The starting design is a nanobody of 125 residues, modelled against the bacterial response regulator Rcp1. Every structure and outcome here comes from computer prediction, and none from measurement.

Target sequence: MARAVEPTLLIVEDSPEDLEATLRALARSGRDRRIAHCADGDEALDYLRRRGRYSKPDAAPRPALVLLDLNLPGTDGREVLTEIKADESLRTIPVVVLTTSADRGDVEACYRAGASGYVQKPVAHEDLVVRMRRTEEFWLDTVEPPTPEGVGAR

Starting nanobody: QVQLVESGGGLVQAGGSLRLACIASGRTSGISMMAWFRQAPGKEREFVAAILVSVGLAYYGESVKGRFTISRDNAKNTVYLQMNRLKPEDTAVYFCAADGFISIRIRADRLYDFWGQGTQVTVSS

Residues are numbered sequentially along each chain, without an antibody numbering scheme, and substitutions always refer to the binder.

The binder's CDR3 lies along the target strand holding R34 and I35. F101 packs against that strand, I102 pairs with the backbone of I35, and I102 and I104 reach target helix residues L23, L26 and A27. Binder R105 forms a salt bridge with target D32. CDR2 meets target P16, L19, E20 and H37, while CDR1 touches target R53 and P57.

What does S29N+I31R+F101V+L111E do to binding? Binder S29 hydrogen-bonds to target R53, and F101 packs against target R34, I35 and P61. I31 has no steady contact, and L111 grazes target D32. Predicted binding weakens, and no reliable pose emerges. Shrinking the phenylalanine or putting an acid near D32 could be responsible, but the four substitutions cannot be separated.

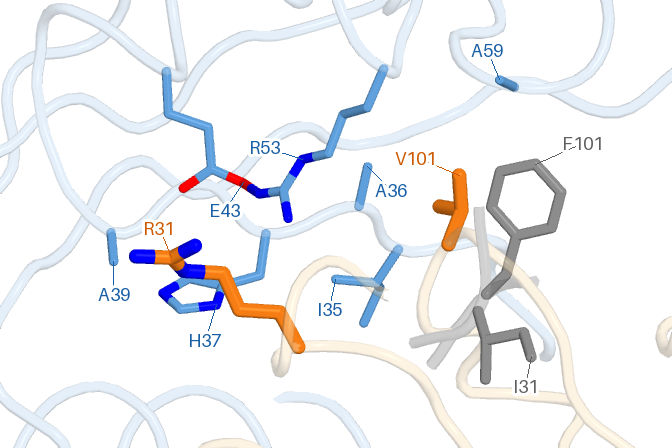
F101V and I31R near target I35, H37 and R53, with old side chains gray, new ones orange and target residues blue. Only one of the repeated predictions is pictured each time, with dashes for its possible hydrogen bonds; the discussion ignores those that don't recur across predictions.

Could L57Q+I102L+I104E give the binder a tighter hold? L57 rests on target E20, I102 on target L23 and I35, and I104 on target L26, A27 and I35. No, the predicted hold is far looser, and the model cannot place the binder confidently. One plausible cost is pushing glutamate's charge against a nonpolar patch.

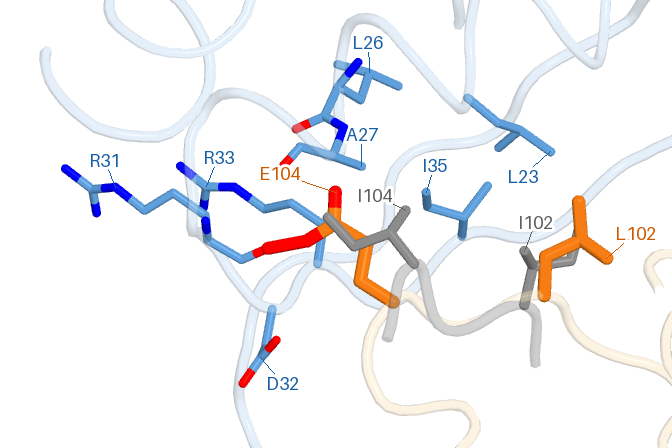
I104E and I102L with target L23, L26, A27 and I35.

Does I104R improve recognition of the target? This mutant changes only the isoleucine that sits against target L26, A27 and I35. No, predicted recognition worsens, again without a dependable pose. A long, charged side chain probably fits poorly between this helix and strand.

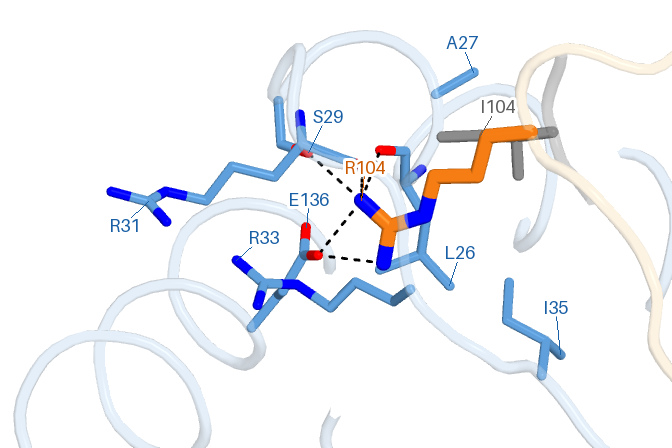
I104R with target L26, A27, R33 and I35.

What effect does S103Y have on binding? S103, in CDR3, has no steady contact with the target. The substitution strengthens predicted binding, and this mutant becomes the best design so far. Y103 packs against target R34, whose long side chain likely offers the ring a surface that serine cannot reach. Binder R107 takes over the salt bridge to target D32 from R105, and S54 loses its hydrogen bond to target H37.

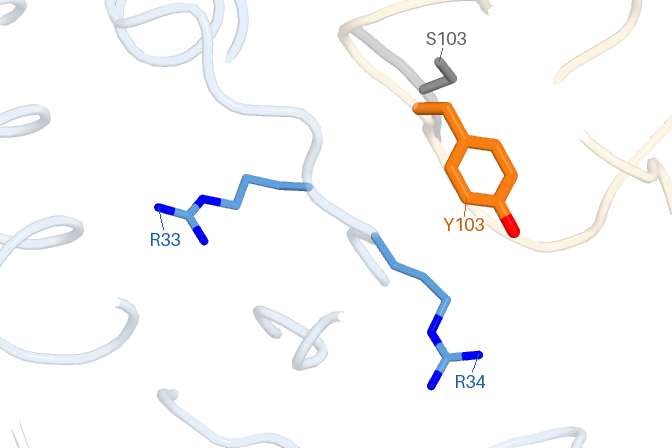
S103Y beside target R33 and R34.

Could L57E+F101L+R107N tighten the hold? L57 brushes target E20 and R24, F101 covers target R34, I35, A36 and P61, and R107 pairs with target D32. No, the modelled hold is much looser, with no trustworthy pose. The mutant gives up a ring and a salt bridge while placing an acid near E20, and any of these might hurt.

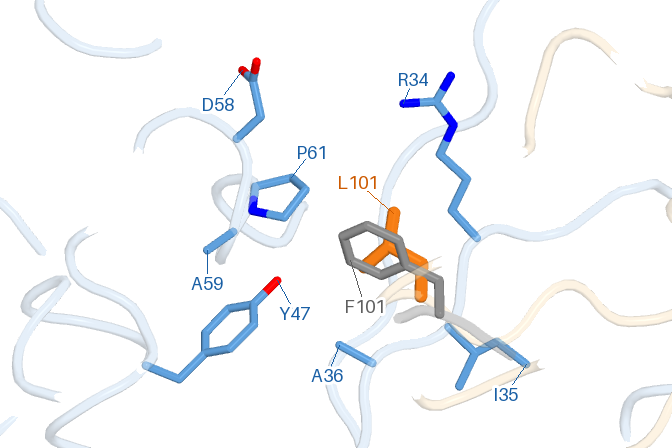
F101L with target R34, I35, A36 and P61.

Does V55F+L57I+I104T+L111R confer better recognition? V55 packs against target P16 and L19, L57 skims target E20 and R24, I104 meets target L26, A27 and I35, and L111 has no steady contact. Yes, predicted recognition improves greatly, making this the best design so far.

F55 extends its packing to target D14, H37 and A39, and I57 settles on target E20. T104 keeps L26 and A27 and adds hydrogen bonds along target R31 to R33, suggesting that a small hydroxyl-bearing side chain suits this meeting of helix and exposed backbone. R111 forms salt bridges with target E6 and D32, while R107 loses its own. No single substitution can be credited.

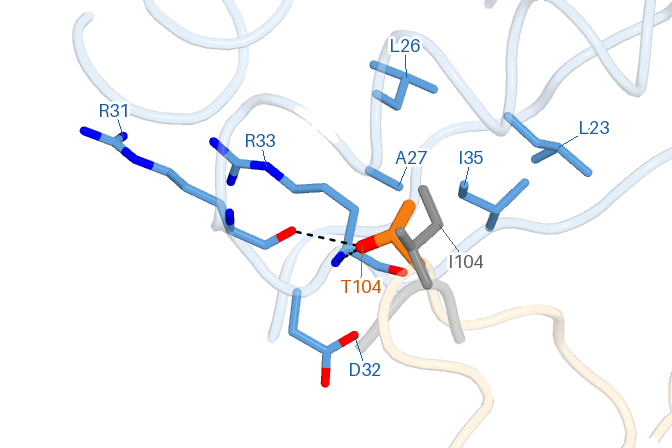
I104T with target L26, A27 and R31 to R33.

What does S29T+L52N+F55R do to binding? The backbone of S29 bonds to target R53, L52 grazes target L19, and F55 spreads over the patch around target P16 and H37. Predicted binding weakens sharply. T29 keeps the bond, but N52 has no steady contact and R55 packs only on P16. The pose shifts, costing I102 its packing on target I35 and R111 its bridge to target E6. Making two nonpolar CDR2 residues polar may unsettle the fit.

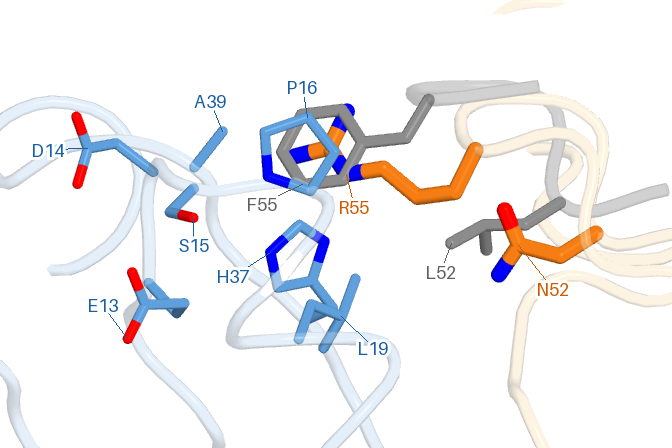
F55R and L52N with target D14, P16, L19 and H37.

Could V53L+R105G give a firmer hold? V53 has no steady contact, while R105 packs against target D32 and hydrogen-bonds to it and to the backbone of target G30. No, the predicted hold is far looser. L53 makes no steady contact either, and G105 keeps only its backbone bond to D32. Glycine removes side-chain contacts and may leave CDR3 too flexible, though an indirect effect of L53 is possible.

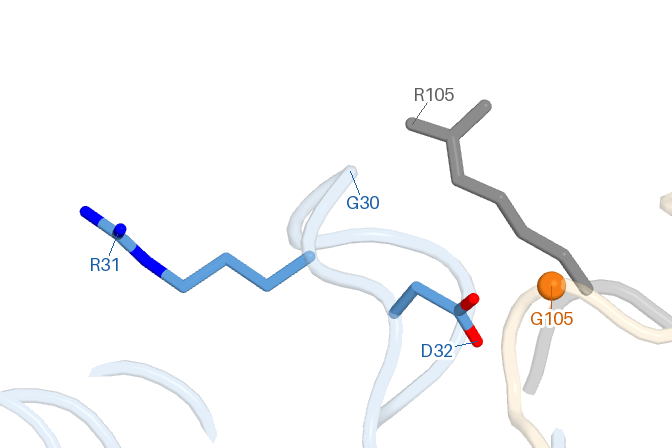
R105G with target G30, R31 and D32.

Does Y103L+R110K improve recognition? Y103 lies against target D32 and R34, and R110 forms a salt bridge with D32. No, computed recognition worsens. L103 only brushes target R33, K110 has no steady contact, and neighbouring T104 rearranges its contacts. Together with the earlier gain from S103Y, this suggests that the ring matters, although the lost salt bridge may contribute.

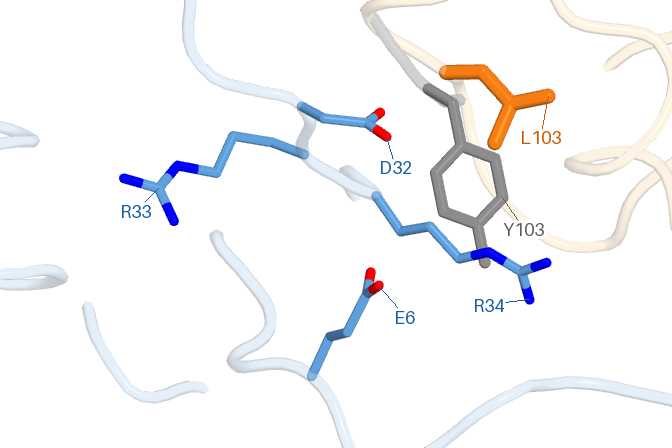
Y103L with target D32, R33 and R34.

How does F55Q+R105Y affect binding? F55 contacts target D14, P16, L19, H37 and A39, and R105 engages target G30 and D32. Predicted binding becomes much weaker. Q55 packs only on H37, while Y105 retains the hydrogen bonds and the packing on D32. Losing a positive charge beside that aspartate, or putting a polar amide on the P16 patch, could explain the drop.

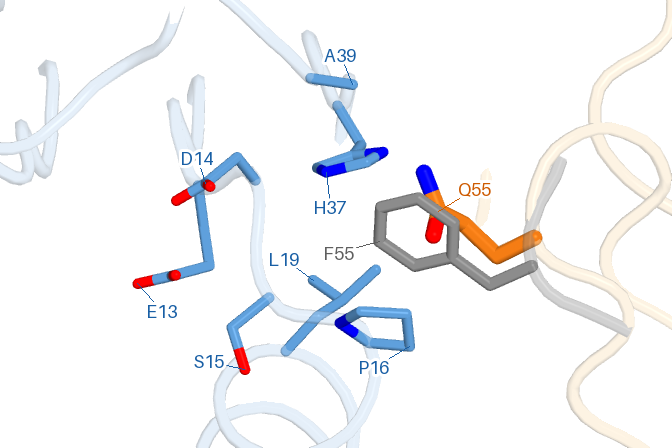
F55Q with target D14, P16, L19, H37 and A39.

Could L52A+R111I tighten the binder's hold? L52 lightly touches target L19, and R111 bridges target E6 and D32. No, the modelled hold loosens greatly. Neither new residue makes steady contact, the pose shifts, and F55 slips off target D14, H37 and A39. Binder R107 picks up a salt bridge to D32, apparently without making up for this. R111 may anchor the pose, and L52 may support the shape of CDR2.

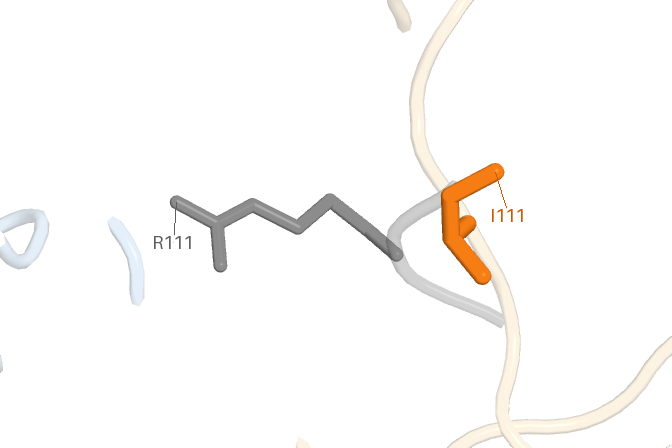
R111I, with the old binder laid onto the new pose and no target residue close enough to be drawn.

Does S29W+L52M+I57Y confer improved recognition? S29 bonds through its backbone to target R53, L52 grazes target L19, and I57 packs against target E20. No, predicted recognition is far worse. Yet W29 adds packing on R53, M52 reaches target L23 and Y57 moves to target R24. Elsewhere F55 loses target D14 and R111 loses target E6, so the new bulk may disturb more useful contacts than it creates.

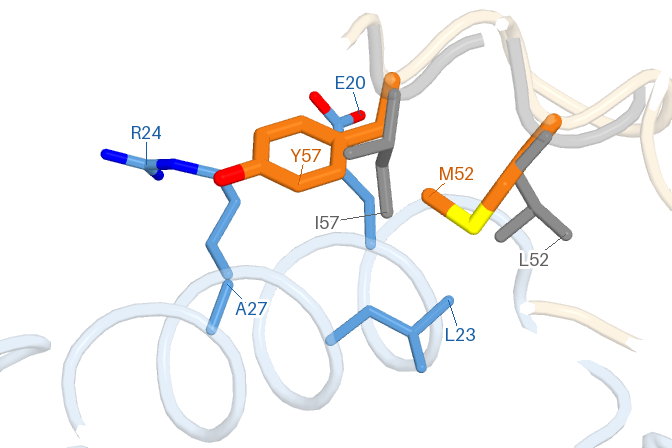
I57Y and L52M with target E20, L23 and R24, the old binder laid onto the new pose.

What does S29F do to binding? The serine's one contact is its backbone hydrogen bond to target R53. Predicted binding weakens. F29 packs against R53 but loses that bond, and binder R111 parts from target E6. The large ring may nudge the binder out of its preferred position.

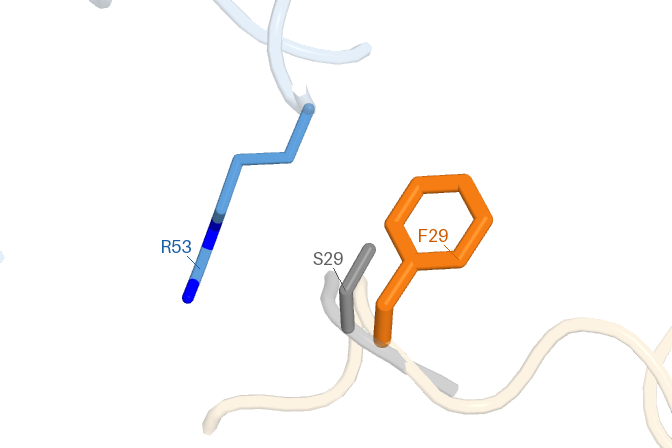
S29F beside target R53.

Could S29A give the binder a tighter hold? This replaces the same serine, again bonded to target R53. No, the predicted hold stays similar, and the mutant is not carried forward. A29 only grazes R53, and binder R110 loses its salt bridge to target D32. Both bonds therefore look dispensable, which points to bulk as the trouble with phenylalanine.

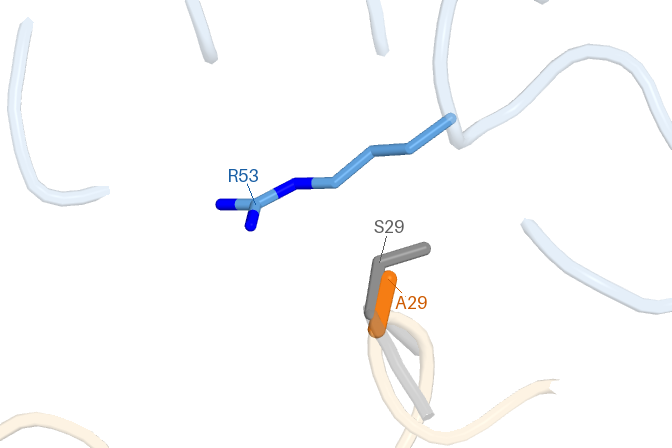
S29A beside target R53.

Does G100F+R105K+A108N improve recognition? G100 and A108 have no steady contacts, while R105 engages target G30 and D32. Yes, predicted recognition improves, and this becomes the best design so far. K105 preserves arginine's contacts and charge, F100 brushes target D58, and N108 brushes D32. Binder R27 trades a like-charge encounter with target K56 for a salt bridge to D58, while R110 lets go of D32. The better charge pairing may help, but the responsible substitution is unclear.

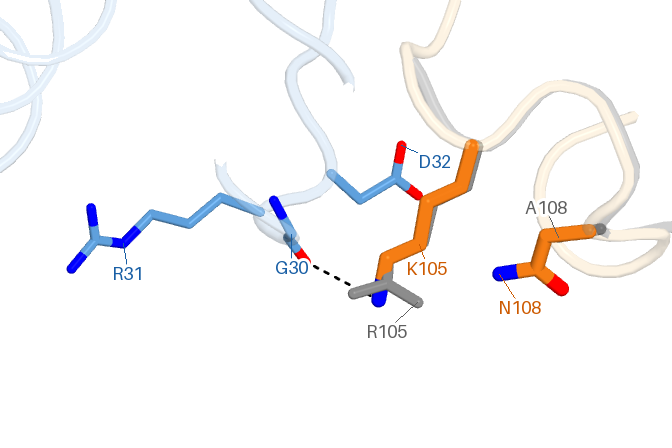
R105K and A108N with target G30, R31 and D32.

What does F55T do to binding? F55 now covers target D14, S15, P16, L19, H37 and A39. Predicted binding holds steady, and the design keeps its phenylalanine. T55 packs only on P16, and binder R27 swaps its bridge to target D58 for a bond to the backbone of target P57. The ring's broad contact is apparently not essential, so its loss alone is a poor explanation for the earlier F55R and F55Q mutants.

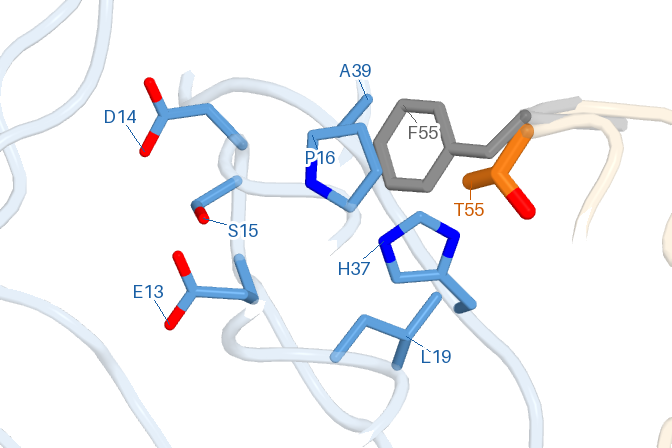
F55T with target D14, P16, L19, H37 and A39.

Could G30N+S54K give a tighter hold? Binder G30 has no steady contact, and S54 only grazes target H37. Yes, the predicted hold is tighter, making this the best design so far. N30 bonds to the backbone of target R53 and packs against target A59, which F100 and F101 now also touch. K54 lies along H37, bonds to its backbone and forms a salt bridge with target E43. Both longer side chains reach new partners, and either could account for the gain.

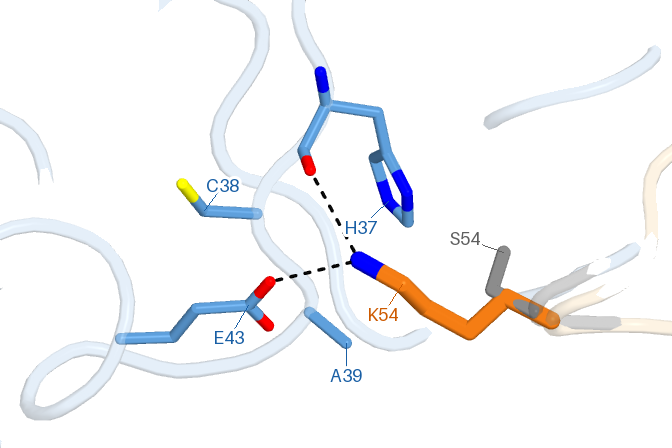
S54K with target H37, C38, A39 and E43.

Does T104I+R111K confer better recognition? T104 packs against target L26 and A27 and bonds to the backbone of target R31 and R33, while R111 bridges target E6 and D32. No, predicted recognition is essentially unaffected, and neither substitution is kept. I104 trades those bonds for packing on target I35 and a backbone bond to D32, and K111 retains only the D32 bridge. Compact shape at 104 and positive charge at 111 seem to matter more than the exact residues.

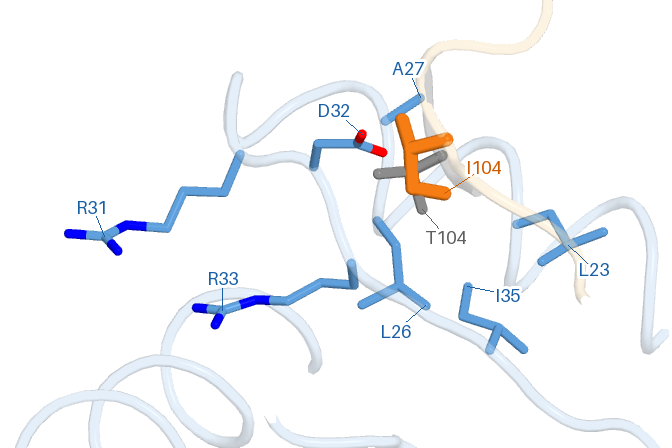
T104I with target L26, A27, R31, R33 and I35.

The best design overall carries G30N+S54K+V55F+L57I+G100F+S103Y+I104T+R105K+A108N+L111R. It is predicted to bind far better than the starting nanobody, with a confidently modelled interface.

Final sequence: QVQLVESGGGLVQAGGSLRLACIASGRTSNISMMAWFRQAPGKEREFVAAILVKFGIAYYGESVKGRFTISRDNAKNTVYLQMNRLKPEDTAVYFCAADFFIYTKIRNDRRYDFWGQGTQVTVSS

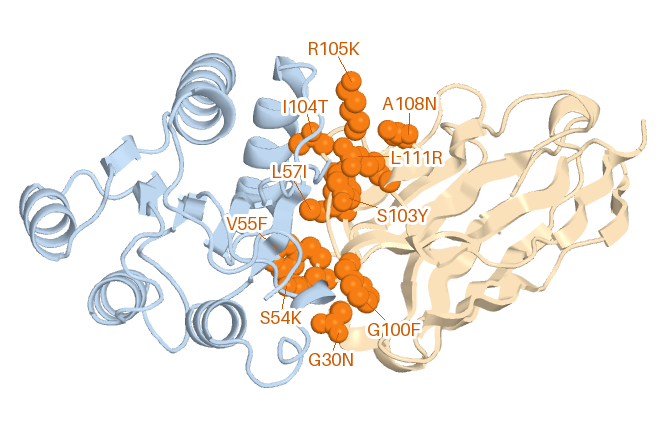
The final complex, with the target pale blue, the binder pale orange and side chains that differ from the start shown as orange spheres.

What does this target want from a binder? The predictions favor a CDR3 laid along the target's R34 and I35 strand, with F101 packed against it, I102 paired with its backbone and tyrosine at 103 resting on R34. Position 104 suits a compact threonine or isoleucine against target L26 and A27. Arginine or lysine at 105 and 111 complements the acidic patch around target D32 and E6. At the edges, the predictions favor K54 reaching target E43 together with N30 meeting target R53, while 55 accepts phenylalanine or threonine on target P16.

They disfavor charge at 104 and a bulky ring at 29, where serine or alanine suffices. Mutants that replace L52 or F101, or remove the positive charge at 105 or 111, also have weaker predicted binding, though each of those changes comes with other substitutions.